The target is MerP, the binding protein of a MerTP family mercury (Hg2+) permease from Actinomycetota.

Target sequence: MSEFTADGTDRTTTLKISGLTCEHCVAHVTEELEALPGVKNVSVILNKGGQSVATVVSDVVVDDAALAAAVDEAGDYVLDAVERDAV

Starting antibody Fv, numbered sequentially along each chain: VH: QVQLVQSGAEVKKPGSSVKVSCKASGGNFDSDAISWVRQAPGQGLEYLGYIIAYSGYANYNEKFKGRVTITADKSTSTAYMELSSLRSEDTAVYYCARAYAGPDSSPFNLRVWGQGTMVTVSS VL: DVVMTQSPLSLPVTLGQPASISCRSSQSLVSSNGKTSLNWFQQRPGQSPRRLIYKVSRRTSGVPDRFSGSGSGTDFTLKISRVEAEDVGVYYCMQGTYDPPTFGQGTKLEIK

Predicted complex (target, then binder):
Amino acid sequence: MSEFTADGTDRTTTLKISGLTCEHCVAHVTEELEALPGVKNVSVILNKGGQSVATVVSDVVVDDAALAAAVDEAGDYVLDAVERDAV
Amino acid sequence: QVQLVQSGAEVKKPGSSVKVSCKASGGNFDSDAISWVRQAPGQGLEYLGYIIAYSGYANYNEKFKGRVTITADKSTSTAYMELSSLRSEDTAVYYCARAYAGPDSSPFNLRVWGQGTMVTVSS
Amino acid sequence: DVVMTQSPLSLPVTLGQPASISCRSSQSLVSSNGKTSLNWFQQRPGQSPRRLIYKVSRRTSGVPDRFSGSGSGTDFTLKISRVEAEDVGVYYCMQGTYDPPTFGQGTKLEIK
Repeated sequence: MSEFTADGTDRTTTLKISGLTCEHCVAHVTEELEALPGVKNVSVILNKGGQSVATVVSDVVVDDAALAAAVDEAGDYVLDAVERDAV
Repeated sequence: QVQLVQSGAEVKKPGSSVKVSCKASGGNFDSDAISWVRQAPGQGLEYLGYIIAYSGYANYNEKFKGRVTITADKSTSTAYMELSSLRSEDTAVYYCARAYAGPDSSPFNLRVWGQGTMVTVSS
Repeated sequence: DVVMTQSPLSLPVTLGQPASISCRSSQSLVSSNGKTSLNWFQQRPGQSPRRLIYKVSRRTSGVPDRFSGSGSGTDFTLKISRVEAEDVGVYYCMQGTYDPPTFGQGTKLEIK
């Protein structure tokens, strides 16, 4: 098994978000997360009635406060968890 | 970065109408609520109404009932506000502002504002 | 309509000193689902309004941390911990809990 090294290469951060109900909500969250410095890509899997999952690819560490602020600016959503690269 | 760019200043006579445009760029217009707010010279801010771009649903401040019409054109990402039966007290800067539209978003959270359009009503 | 009353209406302040602006609503801004929509806007001379604070205390991205909002129910406050020259302008509170949204009269902040 090859050792993964996070020496300035892309990082993946997974967000668990409650309260997303439609594709417009996904668009709002995507817009705010994409605006964060260093973010290269955002994809969101909508789970209506549960926790939706946003995957954020960035070339810097985006701190929890910045992630929470972006989600809160997008609407009445709750950032339940932040899960960073497990390796 | 979402931007709202408004049409240019207008001078109108009493009794006429004015239609101000507000073009959005850098975002997803279909997911926007566009509000209109005015400010008479040296005065405070007054809310006119909003439109939900994806549905075309518009809602108006009762104070302007029957005189204001707000529309949106999704193909050009542009909202419009038309004010009819103009009076001198309608002289103001008219601003558009965007919020996120959706079931869990308030149309009143005015996050991004246009540059304003001066409308002068004089005889 | 909900009446928003700001005080003071004119606020001369010495550079580097704190400033505080009060906003009071004619009825509670807590909606039936427990949410409060109270916003603060800054309008610099010759510019359009800029949102500083939303949901009572949440700073808009890019707003310096010397700005803070607080309050509940009918009583709300915007504080600037240390006033800078760029802070000159008119500050408005706005309630968005009830339709139509309504603004305070504005507070003109000036450097004395």

All structures here are computed, and every effect on binding is a prediction rather than a measurement.

## Candidate 1

What happens if we swap heavy-chain Tyr100 to Lys, trading a ring in CDR-H3 for a positive charge?

Result: Predicted affinity is about the same. Neither version settles into a reliable pose on the target, so there are no contacts to compare. The starting design remains the current lead.

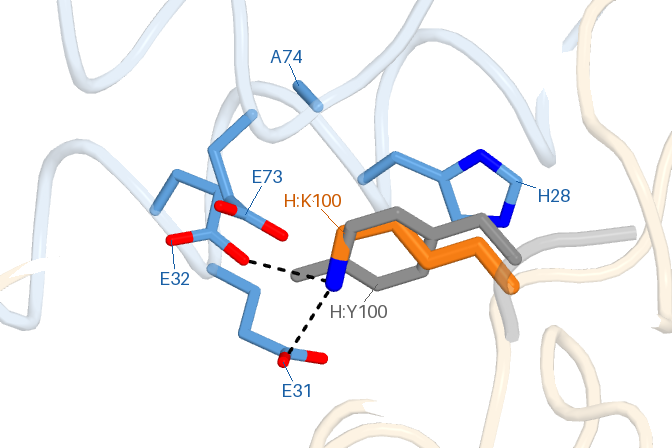
Heavy-chain Tyr100 (gray) to Lys (orange), with target His28, Glu31, Glu32, Glu73 and Ala74 in blue. The close-ups each come from a single predicted structure, whose polar contacts are dashed; the text goes by what most predictions agree on, which may be fewer bonds.

## Candidate 2

How about heavy-chain Ala33 to Val, a larger, branched side chain in CDR-H1?

Result: Predicted affinity is lower, and alanine stays. With neither complex modeled confidently, contacts cannot tell us why.

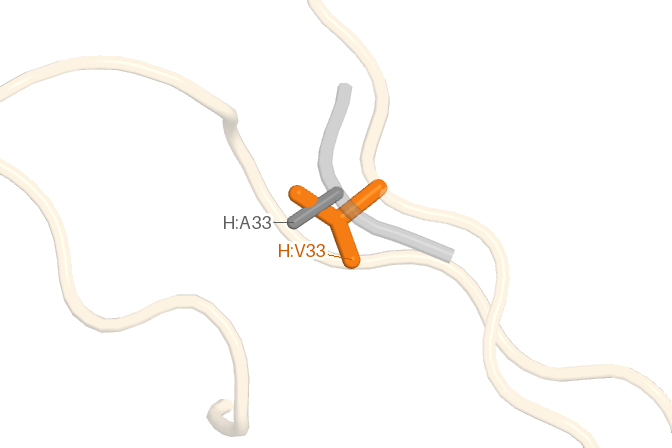
Heavy-chain Ala33 to Val, with no target residue near enough to draw.

## Candidate 3

What does removing a framework ring do, as in light-chain Tyr54 to Ala?

Result: The swap leaves predicted affinity essentially unchanged. The antibody's placement is still uncertain, so we learn little about this tyrosine, which stays.

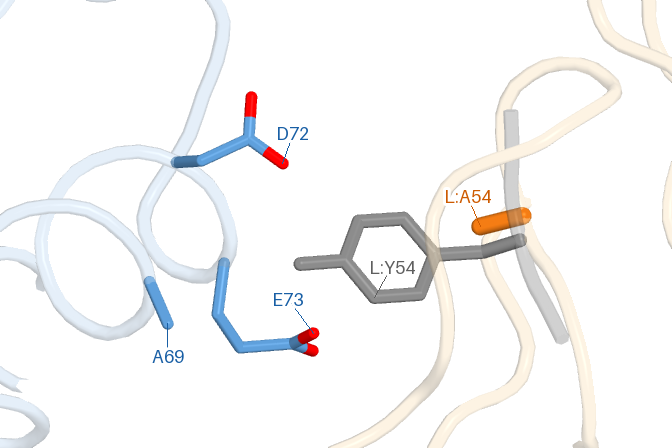
Light-chain Tyr54 to Ala, with target Ala69, Asp72 and Glu73.

## Candidate 4

And if we add a ring to CDR-H3, with heavy-chain Ala101 to Tyr?

Result: This candidate has lower predicted affinity and is dropped. Again, there is no trustworthy pose to explain the difference.

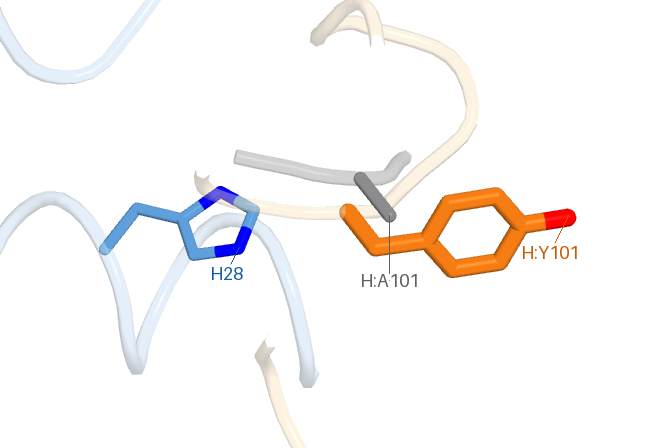
Heavy-chain Ala101 to Tyr, with target His28.

## Candidate 5

What follows from heavy-chain Asp104 to Phe, which replaces a CDR-H3 acid with a hydrophobic ring?

Result: Predicted affinity is higher, and this becomes the current lead. A well-defined pose appears, with the phenylalanine lying against target loop residues Thr21, Asp76 and Tyr77 and its backbone hydrogen bonding to that of Asp76. The new packing may help, but so may removing a negative charge beside a target aspartate.

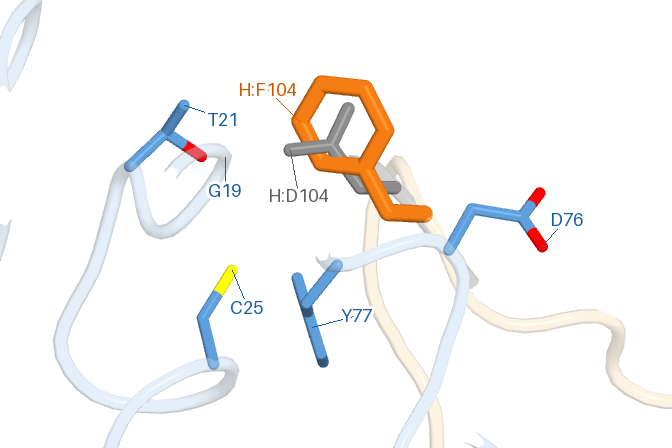
Heavy-chain Asp104 to Phe, with target Thr21, Asp76 and Tyr77.

## Candidate 6

Does the kind of positive charge matter in CDR-L1, if we swap light-chain Lys35 to Arg?

Result: Predicted affinity holds about level. Both side chains rest against target Asp76, and arginine adds a salt bridge to it without evident benefit. The current lead keeps lysine.

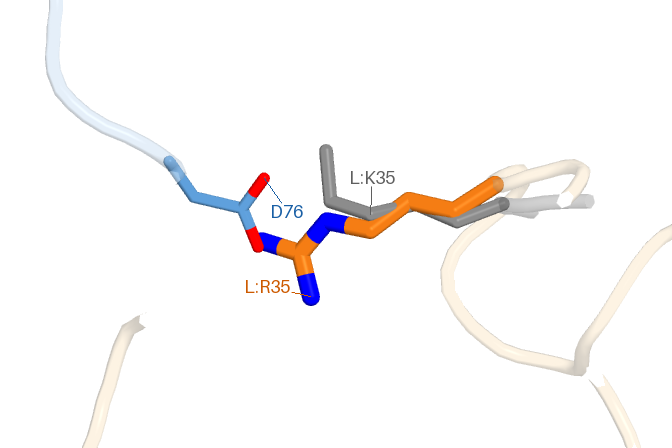
Light-chain Lys35 to Arg, with target Asp76.

## Candidate 7

What would you expect from heavy-chain Tyr100 to Val?

Result: Predicted affinity is far lower, so the swap is discarded. In the current lead, the tyrosine lies against His28, Glu31, Glu32 and Ala74 on the target's helices and hydrogen bonds to both glutamates. With valine, the pose becomes unreliable. A short, nonpolar side chain probably cannot span this site, and it offers the acids no hydrogen bond.

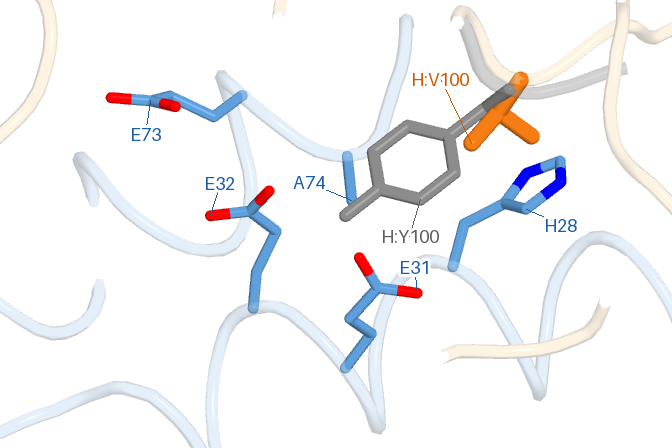
Heavy-chain Tyr100 to Val, laid onto the earlier pose, with target His28, Glu31, Glu32 and Ala74.

## Candidate 8

How does heavy-chain Tyr100 to His compare with the current lead?

Result: There is little change in predicted affinity, and tyrosine stays. Histidine touches the same target residues, keeping the hydrogen bond to Glu32 but losing the one to Glu31. A polar ring seems an adequate substitute. Elsewhere, heavy-chain Arg111 meets target Glu73, while light-chain Lys55 gains contact with target Asp72 and light-chain Arg58 loses its packing there.

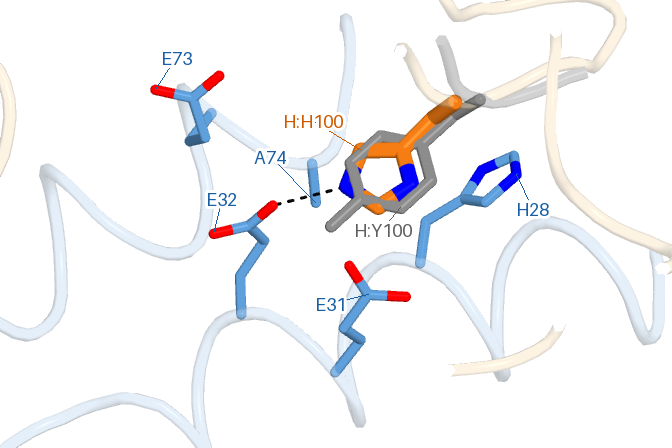
Heavy-chain Tyr100 to His, with target His28, Glu31, Glu32 and Ala74.

## Candidate 9

What if a side chain goes altogether, with heavy-chain Phe104 to Gly?

Result: Glycine gives higher predicted affinity and enters the current lead. The ring's packing against target Thr21, Asp76 and Tyr77 disappears, as does that of light-chain Arg58 against target Asp72, but the backbone hydrogen bond to Asp76 survives.

So the ring is dispensable. Phenylalanine and glycine both lack the original negative charge, which suggests that its removal matters, and glycine may also let the loop fit with less strain.

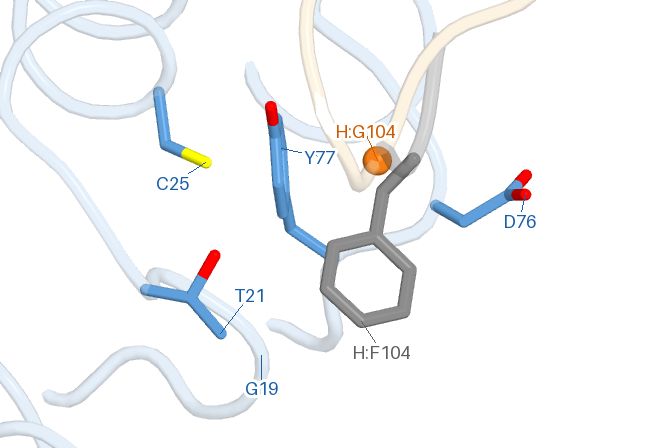
Heavy-chain Phe104 to Gly, with target Thr21, Asp76 and Tyr77.

## Candidate 10

What do heavy-chain Tyr100 to Lys and, in CDR-L1, light-chain Ser37 to Tyr do together?

Result: The pair has lower predicted affinity, and neither swap is kept. Lysine forms a salt bridge with target Glu32 but gives up the old tyrosine's hydrogen bonds and its contact with target Glu31. The new light-chain tyrosine hydrogen bonds to target Asp76, where serine had no stable partner, and heavy-chain Ser105 gains a hydrogen bond to target Tyr77. Losing Glu31 may outweigh these gains, though we cannot separate the swaps.

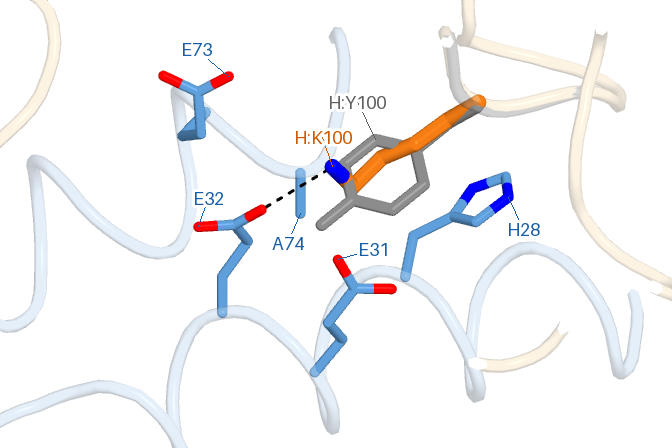
Heavy-chain Tyr100 to Lys, with target His28, Glu31, Glu32 and Ala74.

## Candidate 11

In CDR-H2, what comes of heavy-chain Tyr54 to Ser?

Result: Predicted affinity comes out lower, so tyrosine stays. Its ring rests on target His24, which serine only grazes. Heavy-chain Ser31 also loses its hydrogen bond to that histidine, although the backbone of heavy-chain Asp30 gains one. The ring probably supplies a packing surface that serine cannot.

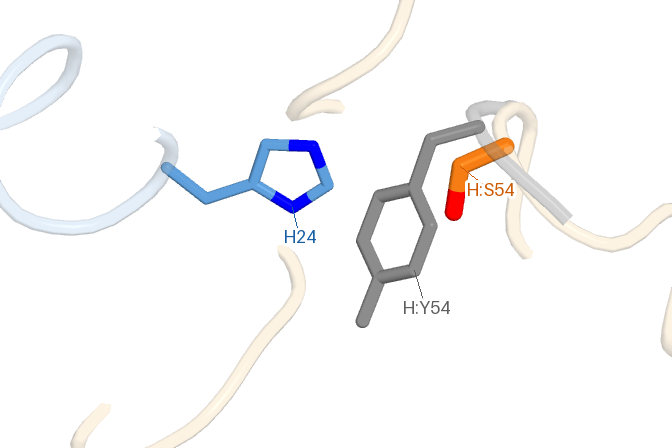
Heavy-chain Tyr54 to Ser, with target His24.

## Candidate 12

How does CDR-H3 respond to heavy-chain Ser105 to Trp?

Result: Predicted affinity is much lower, and serine is retained. Serine hydrogen bonds to target His28, whereas the tryptophan version has no dependable pose. The swap removes the bonding hydroxyl and likely crowds the interface.

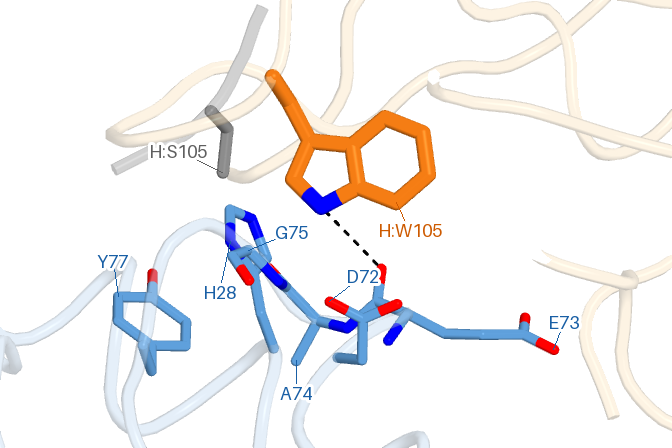
Heavy-chain Ser105 to Trp, with target His28, Glu73, Ala74 and Tyr77.

## Candidate 13

What is the net effect of heavy-chain Tyr100 to Lys, Ser106 to Asn and Arg111 to Lys in CDR-H3, plus light-chain Asp99 to Glu in CDR-L3?

Result: Together they give higher predicted affinity, and all four join the current lead. Heavy-chain Lys100 replaces tyrosine's hydrogen bonds with salt bridges to both target Glu31 and Glu32, while still touching target His28 and Ala74. Heavy-chain Lys111 keeps arginine's bridge to target Glu32, loses the one to Glu31 and leans against Glu73. The other two positions have no consistent contact before or after.

Light-chain Lys55 also gains a hydrogen bond to the backbone of target Asp72, and light-chain Lys35 loses a salt bridge to target Asp76. Heavy-chain Lys100 reaching both glutamates may distinguish this from candidate 10, but no single swap can take the credit.

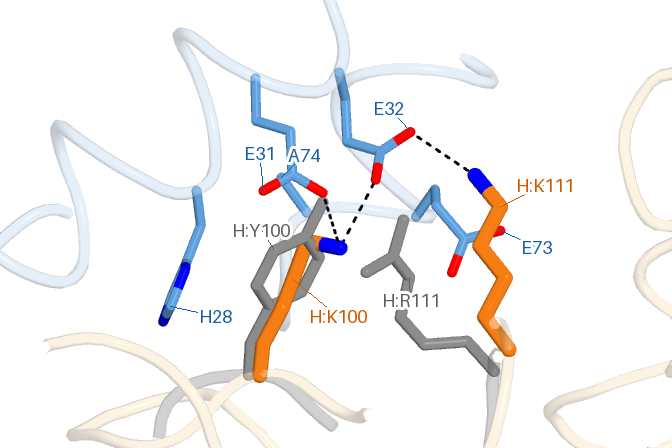
Heavy-chain Tyr100 to Lys and Arg111 to Lys, with target His28, Glu31, Glu32, Glu73 and Ala74.

## Candidate 14

What about two light-chain swaps, Ser37 to Tyr and Tyr98 to His?

Result: Predicted affinity is higher, and both carry forward. Unlike serine, light-chain Tyr37 reaches target Asp76, packing against it and forming a hydrogen bond. Light-chain position 98, in CDR-L3, makes no lasting contact either way, and light-chain Lys55 loses its bond to the backbone of target Asp72.

The new tyrosine is a plausible contributor, but it is never tested alone and also appears in the unsuccessful candidate 10. Its value may depend on the surrounding sequence.

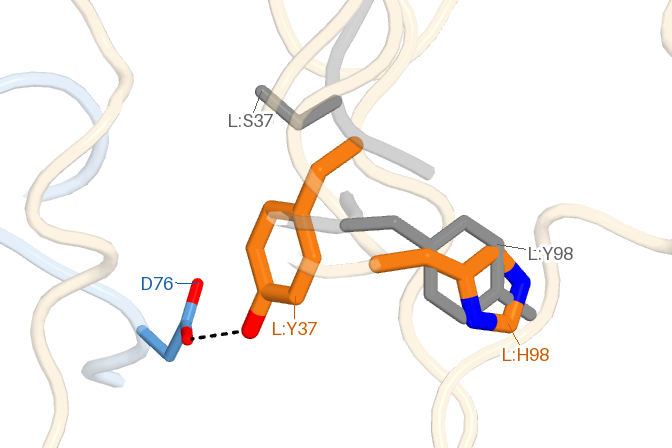
Light-chain Ser37 to Tyr and Tyr98 to His, with target Asp76.

## Candidate 15

What happens when CDR-H1 loses an acid through heavy-chain Asp30 to Ala?

Result: Predicted affinity hardly moves, and the current lead stands. Either residue only brushes target His24, which suggests that this side chain contributes little.

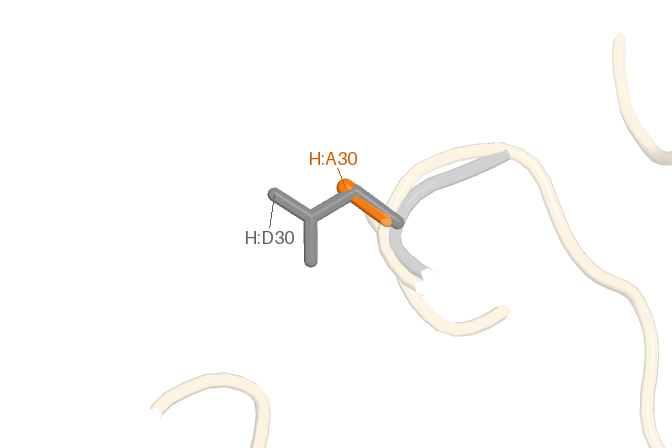
Heavy-chain Asp30 to Ala, with no target residue near enough to draw.

## Candidate 16

And if heavy-chain Asp30 to Ala comes with heavy-chain Ala101 to Glu?

Result: This combination has far lower predicted affinity and is set aside. Heavy-chain residue 30 still skims target His24, and heavy-chain residue 101 keeps its backbone hydrogen bond to target His28. However, heavy-chain Ser31 loses its packing and hydrogen bond with target His24, while the backbone of heavy-chain Pro103 gains a bond to target Tyr77.

Since the first swap alone changes little, suspicion falls on the glutamate. Its charge may suit this acidic surface poorly, and tyrosine's earlier setback at the same position hints that size matters too.

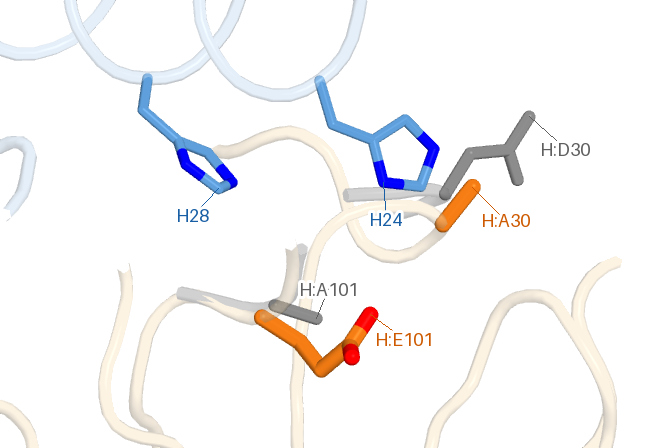
Heavy-chain Ala101 to Glu and Asp30 to Ala, with target His24 and His28.

## Candidate 17

Where does heavy-chain Ser105 to Phe take us?

Result: Predicted affinity is far lower, so serine stays. The hydroxyl that bonds to target His28 is gone, and the antibody can no longer be placed with confidence. As with tryptophan, a bulky ring seems not to fit here.

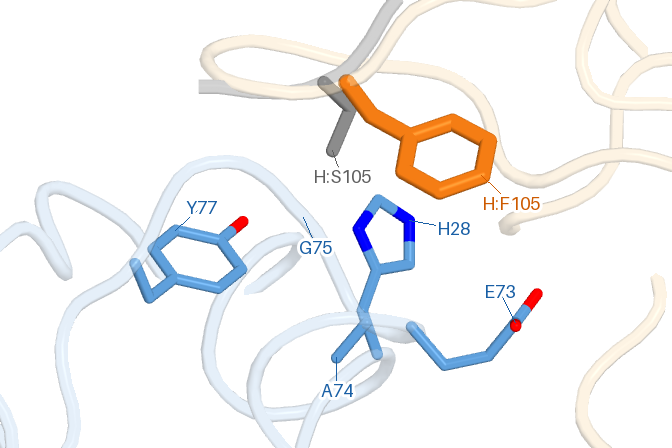
Heavy-chain Ser105 to Phe, with target His28, Glu73, Ala74 and Tyr77.

## What the predictions favor

Candidate 14 is the best design overall, with a confidently modeled interface and far higher predicted affinity than the start. It carries heavy-chain Lys100, Gly104, Asn106 and Lys111, and light-chain Tyr37, His98 and Glu99.

Final sequence: VH: QVQLVQSGAEVKKPGSSVKVSCKASGGNFDSDAISWVRQAPGQGLEYLGYIIAYSGYANYNEKFKGRVTITADKSTSTAYMELSSLRSEDTAVYYCARAKAGPGSNPFNLKVWGQGTMVTVSS VL: DVVMTQSPLSLPVTLGQPASISCRSSQSLVSSNGKTYLNWFQQRPGQSPRRLIYKVSRRTSGVPDRFSGSGSGTDFTLKISRVEAEDVGVYYCMQGTHEPPTFGQGTKLEIK

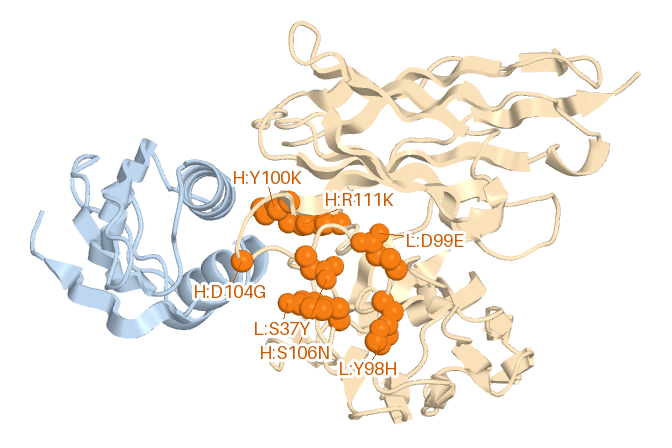
The final complex, with the target pale blue, the antibody pale orange and side chains that differ from the start as orange spheres.

The predictions favor positive charges and hydrogen bond donors facing this target's acids. Heavy-chain Arg98, Lys100 and Lys111 share salt bridges to target Glu31, Glu32 and Glu73. Light-chain Arg51, Lys55 and Arg58 do likewise across target Asp72, Glu73 and Asp76, supported by light-chain Lys35, Tyr37 and Tyr54. Heavy-chain position 100 calls for a donor with reach: tyrosine, histidine or, in some combinations, lysine.

The middle of CDR-H3 does best with small residues. Heavy-chain Ala101 and Gly104 bond through their backbones to target His28 and Asp76, respectively, while heavy-chain Ser105 bonds to His28 and heavy-chain Pro103 rests on target Cys22. Target His24 is best served by the ring of heavy-chain Tyr54 and a hydrogen bond from heavy-chain Ser31.

On the heavy chain, the predictions argue against acids at 101 or 104, large rings at 101 or 105, valine at 33 or 100, and trimming Tyr54 to serine.